Substitutions in a nanobody designed against KhpA

The target is the RNA-binding protein KhpA, from the Terrabacteria group, possibly as a single domain: MKAFVEFVVRSVATRPEAVQVEEAEEAGVRVFRIRVAPEDVGRVIGRQGQVIQAMRTILRAVAARRGERVQVELAQEQPS

The starting binder is a 117-residue nanobody: QVQLQESGGGLVQPGGSLRLSCAASGSTSGIDRMGWYRQAPGKQRELVAAINRGGTTVYADSVKGRFTISRDNAKNTVYLQMNSLKPEDTAVYYCTALDEYTGLKYWGQGTQVTVSS

Co-folded model of the target and the binder:
């Protein structure tokens, strides 16, 4: 699942070298945290969310076959 | 855009209680999961509790039985009732909200909780 997320995100990013995908487990949920260059955030979301929603749909289908729950997060800097 | 406003932090003695509140405002229609993370000095942020629109909750093992998360969907507000507080609960507590459609995660500014004699 992690490699799939990395492939899609790097494929839409203008700075694929800045892409980081972290995998964690929090309270029984497998979480993929995506970090990209600021100019690439909109590209990862896609028009009307279509890119990130497609990734989520595929990940949920894969996770459901394994009896797992999954969440996708696009990391955003906290306002200071 | 979503703004999160925390309240309810403070100084409390061991064994005491506090209730944190966090209200979400702005473009909240996509927000499903809301919750709390905490970060003690020199430590990584850790999940404390989270709740979705349907009322499903999760808790870190360290707070189970002592903390209760709840949510008022009409007000887009999440609450954390913290009972039997211990010194190791001392941290900055951050409210979070996850937009289910964009995957964007929003963070509050944090509220300090200090448990000390």
């Amino acid at each position: 699942m992690k490699a799939f997320v990395e492939f899609v995100v790097r494929s839409v990013a203008t700075r694929p070298e800045a892409v980081q995908v972290e995998e964690a487990e929090e309270a029984g949920v497998r979480v993929f945290r995506i970090r990209v260059a600021p100019e690439d955030v909109g590209r990862v979301i896609g028009r009307q969310g279509q890119v990130i929603q497609a990734m989520r749909t595929i990940l949920r289908a894969v996770a459901a076959r394994r009896g797992e729950r999954v969440q996708v997060e696009l990391a955003q800097e906290q306002p200071s | 855009q979503v703004q999160l406003q925390e309240s309810g932090g403070g100084l409390v003695q061991p064994g005491g209680s506090l209730r944190l509140s966090c209200a979400a405002s702005g473009s909240t229609s996509g927000i499903d999961r809301m919750g709390w993370y905490r970060q003690a000095p020199g430590k990584q942020r850790e999940l404390v509790a989270a709740i979705n629109r349907g009322g499903t909750t999760v808790y870190a093992d360290s707070v189970k039985g002592r903390f209760t998360i709840s949510r008022d969907n009409a007000k887009n507000t999440v609450y954390l009732q913290m009972n039997s507080l211990k010194p190791e609960d001392t941290a900055v507590y951050y409210c979070t909200a996850l937009d289910e459609y964009t995957g964007l995660k929003y963070w509050g500014q944090g509220t300090q909780v200090t448990v000390s004699s």

The site spans a KhpA helix (I45, R56), strands (E26, Q71, E73, L74) and loops (A27, Q76). The nanobody's CDR3 does much of the work, with help from R33 in CDR1, V58 in CDR2 and framework residues Y37 and L47. Numbering runs sequentially along each chain, not by an antibody scheme.

All structures and outcomes here are computed predictions, and none is a lab measurement. Each variant is built on and compared with the incumbent, meaning the best design so far. Substitutions are always in the binder.

The first variant combines L98Q, T102I and L104V in CDR3, and is predicted to harm binding. Originally, L98 rests on the target's Q71 and E73, T102 on I45, and L104 on I45, L74 and Q76. The variant cannot be placed reliably, so its contacts are unknown and no single substitution can be blamed.

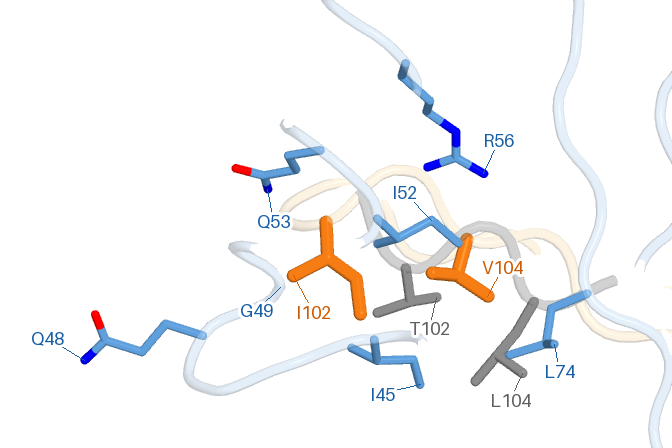
T102I and L104V near the target's I45, I52 and L74, with old side chains in gray, new ones in orange and target residues in blue. Dashes in these pictures mark polar contacts in a single prediction; a bond that most other predictions lack is treated as absent in the text.

Next come Y101L, G103L and K105F, and my guess from the modelling is that they greatly strengthen binding. Y101 only grazed KhpA, whereas L101 lies against Q48 and makes a backbone hydrogen bond to Q53. L103 keeps the glycine's backbone pairing with L74 and adds a side chain against I52, R56 and V72. F105 gives up the lysine's salt bridge to E73, but stays against that residue, pairs its backbone with L74 and Q76, and removes a positive charge near the target's R33.

The binder's R33 loses its hold on Q71, and E100 its backbone bond to R56. Added nonpolar burial and backbone pairing plausibly outweigh those losses, though the credit belongs to the trio. All three are carried forward.

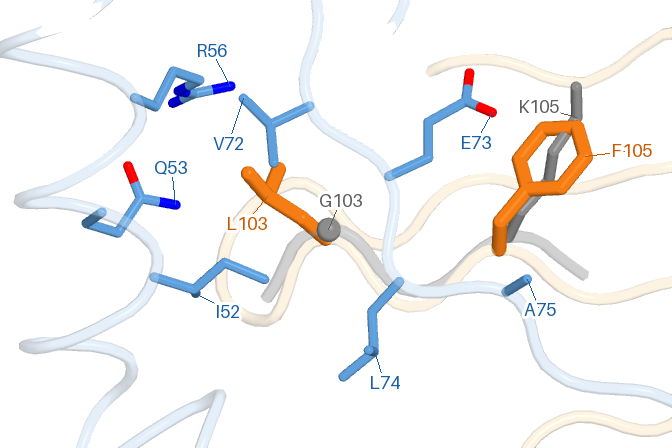
G103L and K105F with the target's I52, R56, V72, E73 and L74.

Set against this incumbent, the L104F variant is far inferior in predicted binding. The leucine nestles among the target's I45, L74 and Q76, while the phenylalanine leaves the complex without a dependable arrangement. The ring is also hydrophobic, so I suspect its size or shape.

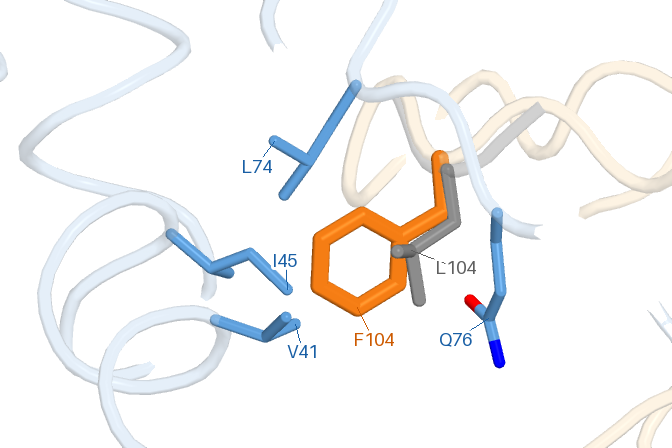
L104F laid onto the incumbent's pose, beside the target's V41, I45, L74 and Q76.

The V58L variant's affinity is estimated to be higher than the incumbent's. Both valine and leucine at this CDR2 position touch A27 in a target loop, so the contacts alone don't explain the gain. The longer side chain may simply reach that small nonpolar residue more comfortably. L58 is kept.

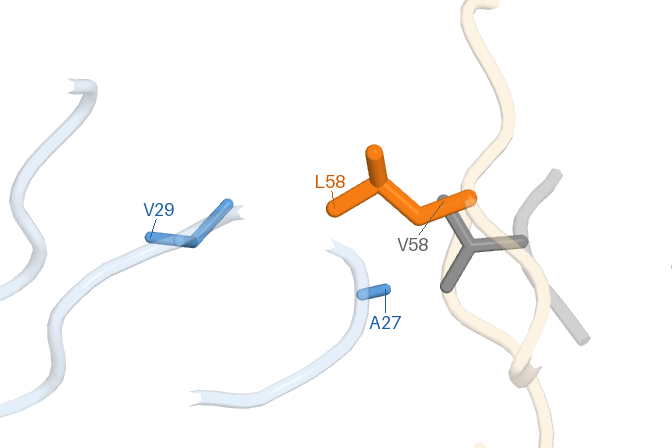
V58L beside the target's A27 and V29.

For binding to KhpA, L58R, Y59R and T102S together are predicted to be very harmful. In the incumbent, L58 meets A27, its neighbour Y59 hardly reaches it, and T102 leans on I45. No credible complex emerges for the variant, and this comparison cannot separate the added positive charges in CDR2 from the smaller residue in CDR3.

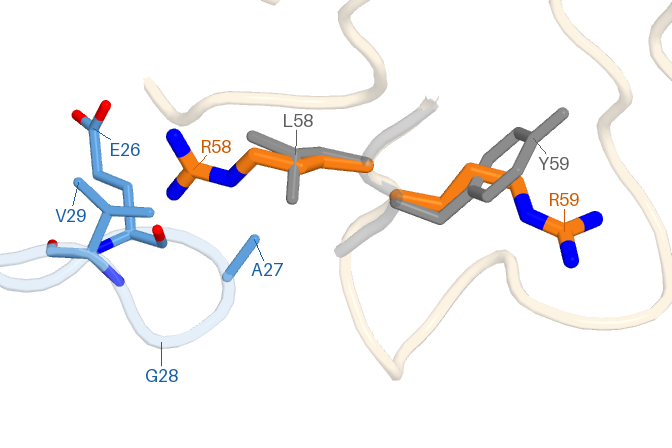
L58R and Y59R laid onto the incumbent's pose, near the target's E26, A27 and V29.

I expect E100D to weaken binding severely. The incumbent's E100, in CDR3, makes a backbone hydrogen bond to the target's Q53 and a salt bridge to R56. Aspartate keeps the charge but is a methylene shorter, and the variant's placement is uncertain. Charge alone seems insufficient, perhaps because it has to reach the arginine.

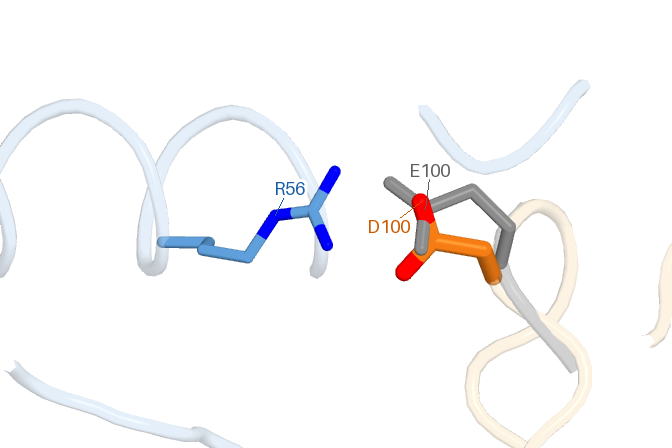
E100D laid onto the incumbent's pose, with the target's R56.

The E100S variant is also inferior to the incumbent in computed binding, though less drastically. Serine preserves the backbone bond to Q53 and loses the salt bridge to R56, which suggests that the bridge contributes. The contacts don't explain why serine is tolerated better than aspartate.

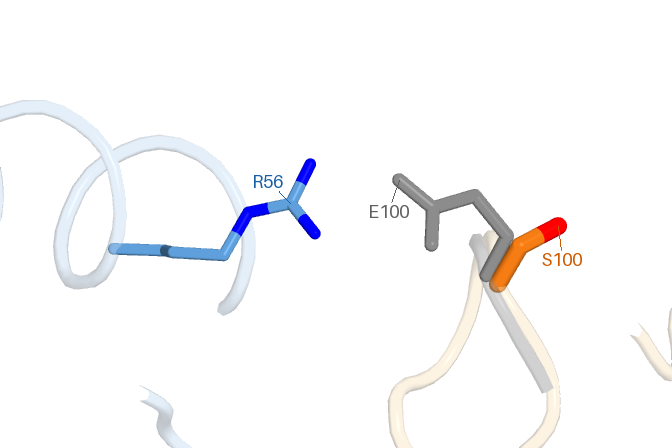
E100S with the target's R56.

With E100L, affinity is estimated to be far below the incumbent's. Leucine offers no charge to the target's R56, and no trustworthy pose is found. Of the side chains tried here, glutamate alone combines negative charge with length, which is probably why it does best.

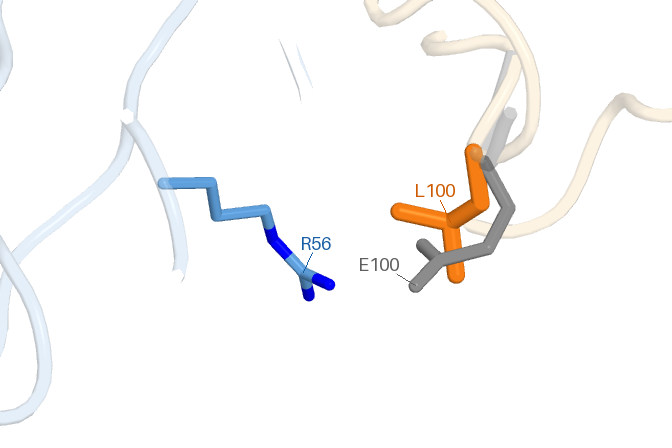
E100L with the target's R56.

On its own, L58R is predicted to be inconsequential for binding. In place of leucine's nonpolar contact with A27, arginine hydrogen-bonds to that residue's backbone and lies against V29, but brings its charge close to the target's R69. These effects may cancel. L58 stays, and L58R alone evidently doesn't account for the earlier result with Y59R and T102S.

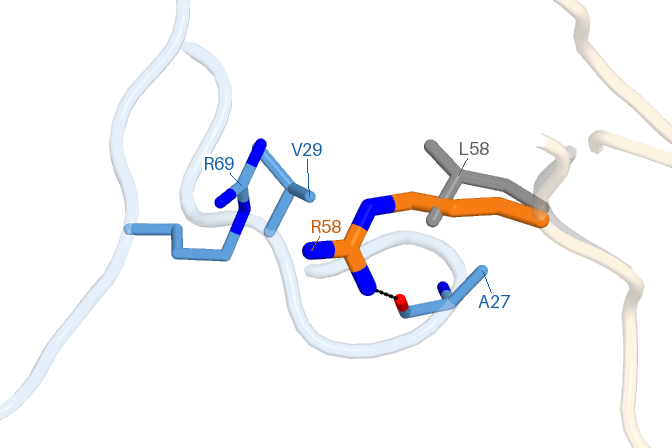
L58R among the target's A27, V29 and R69.

My guess from the prediction is that Y106R sharply weakens binding. This CDR3 tyrosine only brushes the target's Q76, yet with arginine the binder has no convincing placement. So light a contact doesn't explain the loss; the ring may help support the loop's shape.

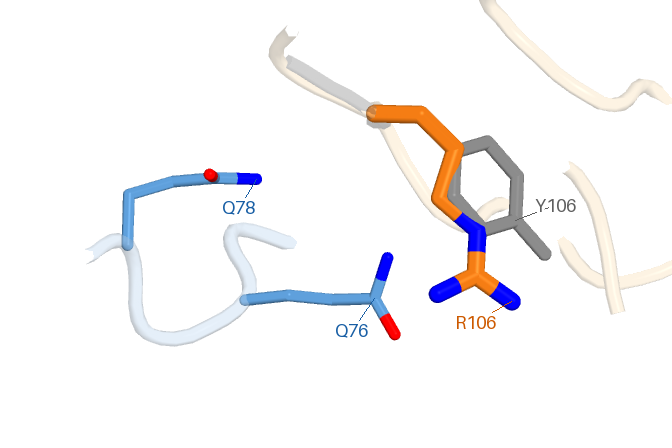
Y106R laid onto the incumbent's pose, near the target's Q76 and Q78.

The L58M variant is indistinguishable from the incumbent in modelled binding. Methionine touches A27 as leucine does, and a salt bridge appears elsewhere, between the binder's R33 and the target's E73, with no net gain. Position 58 seems to accept several longer side chains, and leucine remains.

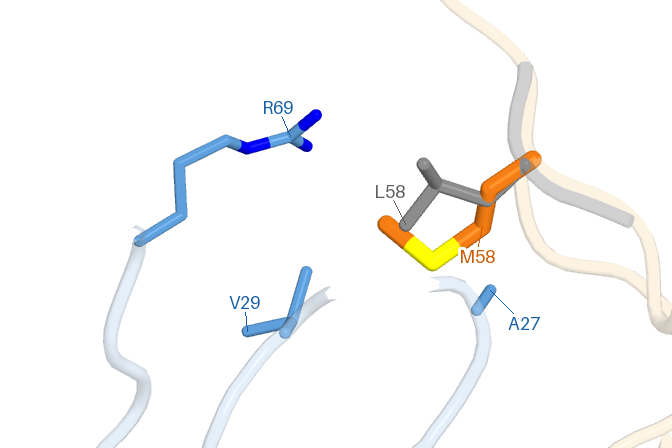
L58M beside the target's A27, V29 and R69.

The affinity of a variant with L101N, L104T and F105Y is estimated to be much lower than the incumbent's. Before the change, L101 covers the target's Q48 and G49, L104 meets I45, L74 and Q76, and F105 lies on E73. Afterwards the binding mode is unresolved. Each substitution adds polarity, so lost hydrophobic contact is a reasonable reading, without singling out a position.

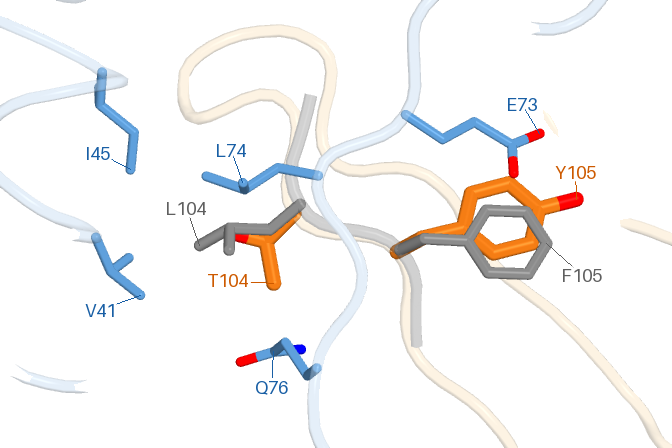
F105Y and L104T laid onto the incumbent's pose, with the target's I45, E73, L74 and Q76.

L103E is predicted to do great harm to binding. The leucine sits against the target's I52, V72 and R56, bridging helix and strand, while the glutamate variant has no reliable fit. An acid might seem suited to R56, but burying it beside isoleucine and valine probably costs more than any pairing returns.

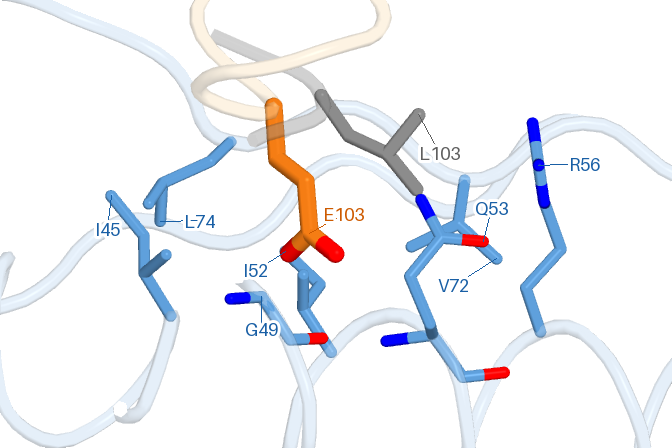
L103E laid onto the incumbent's pose, among the target's I45, I52, R56, V72 and L74.

I expect L104N to weaken binding greatly. Asparagine is near leucine in size but puts a polar amide against the target's I45 and L74, and the modelled complex becomes uncertain. Taken with L104F, this suggests that the spot needs both nonpolar character and the right shape.

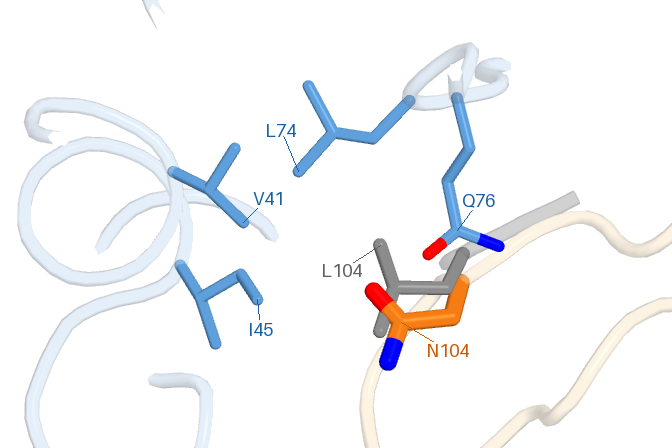
L104N laid onto the incumbent's pose, beside the target's V41, I45, L74 and Q76.

Compared with the incumbent, the L98Q variant is far superior in predicted binding. By now L98 only skims the target's Q71, V72 and E73, whereas glutamine hydrogen-bonds to the backbone of V72. The strand's polar backbone probably suits an amide better than a hydrocarbon. Q98 is carried forward. It also appeared in the first variant, where its companions or the different CDR3 may have masked its value.

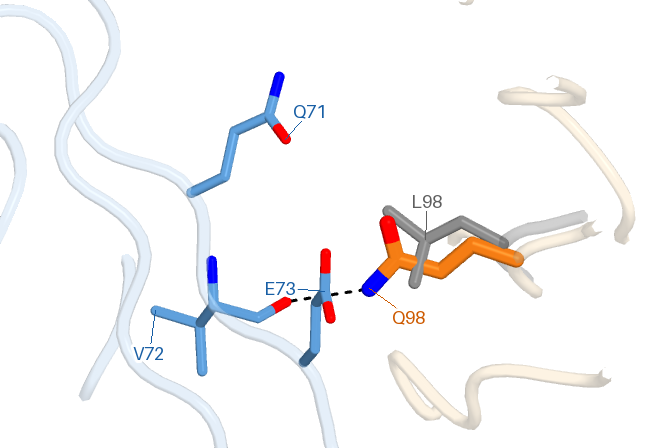
L98Q along the target's Q71, V72 and E73.

The T102S variant's affinity is estimated to be close to the new incumbent's. Serine touches the target's I45 just as threonine does, so the methyl group appears dispensable, and T102 stays. That casts suspicion on Y59R, or on the combination, in the earlier variant with L58R and T102S.

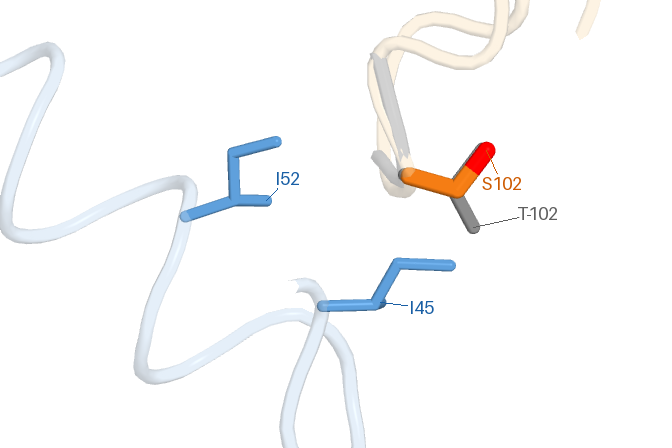
T102S beside the target's I45 and I52.

Together, R33L, L58S and Y59E are predicted to be harmful to binding. The binder's R33 lies against Q71, hydrogen-bonds to it and forms a salt bridge with E73, while leucine scarcely reaches Q71. S58 largely loses the contact with A27, and position 59 stays marginal. The losses at 33 and 58 could each contribute.

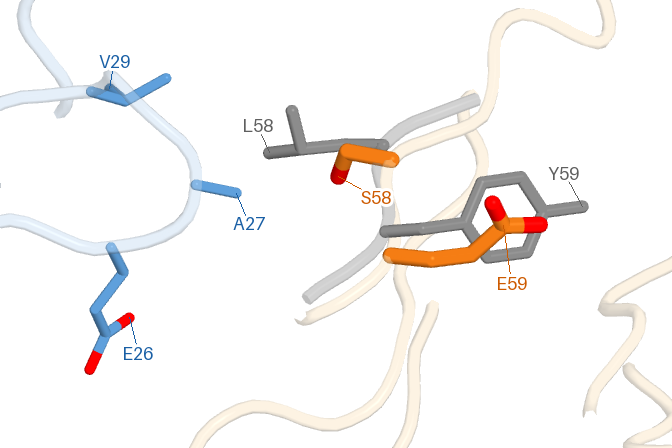
L58S and Y59E near the target's E26, A27 and V29.

For L58I, L101Y and F105R, my guess from the modelling is that binding weakens greatly. I58 makes only glancing contact with A27, and Y101 keeps the backbone bond to Q53 but no longer covers Q48 and G49. R105 retains the pairing with L74 and gains a salt bridge to E73, while E100 loses its bridge to R56. The new ion pair apparently fails to make up for the combined losses.

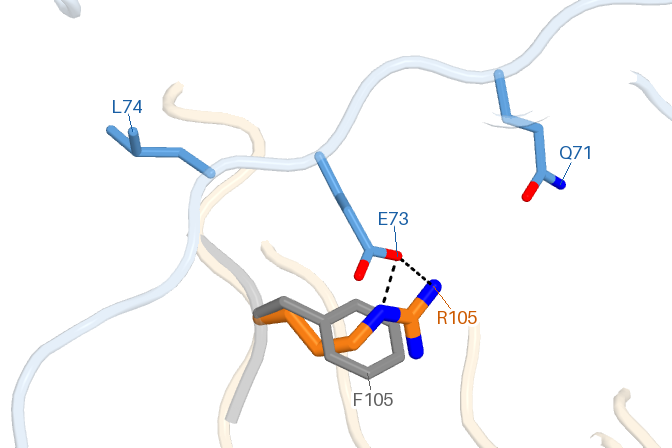
F105R with the target's Q71, E73 and L74.

The best design overall carries V58L, L98Q, Y101L, G103L and K105F. Its interface is confidently modelled, and its predicted binding is far better than that of the starting nanobody.

Its sequence is: QVQLQESGGGLVQPGGSLRLSCAASGSTSGIDRMGWYRQAPGKQRELVAAINRGGTTLYADSVKGRFTISRDNAKNTVYLQMNSLKPEDTAVYYCTAQDELTLLFYWGQGTQVTVSS

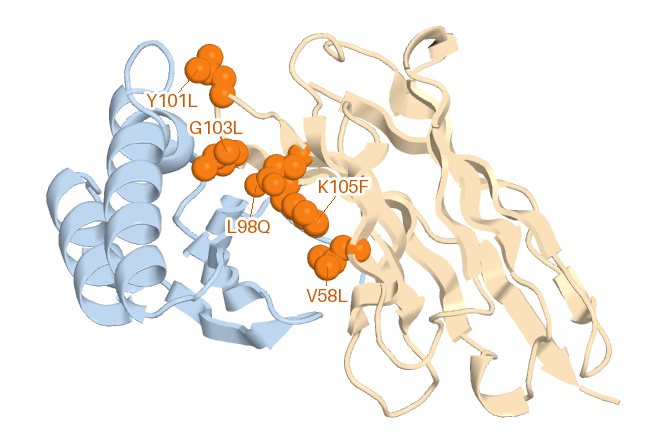
The final complex, with the target in pale blue, the binder in pale orange and side chains that differ from the start as orange spheres.

For this target, the predictions favor a CDR3 that pairs its backbone with KhpA's L74, through positions 103 and 105, and fills the space between helix and strand with leucines. L103 covers I52 and V72, and L104 meets I45 and L74. L101 and F105 complete that surface, although neither was tested alone. The polar anchors are glutamine at 98 for the backbone of V72 and glutamate at 100 for R56.

Around this core, the binder's R33 engages Q71 and E73, while Y37 and L47 meet E26. Position 58 does well with leucine, methionine or arginine near A27, and 102 takes threonine or serine. The predictions argue against an acid at 103, an aromatic ring or amide at 104, arginine in place of Y106, and shortening or neutralizing E100.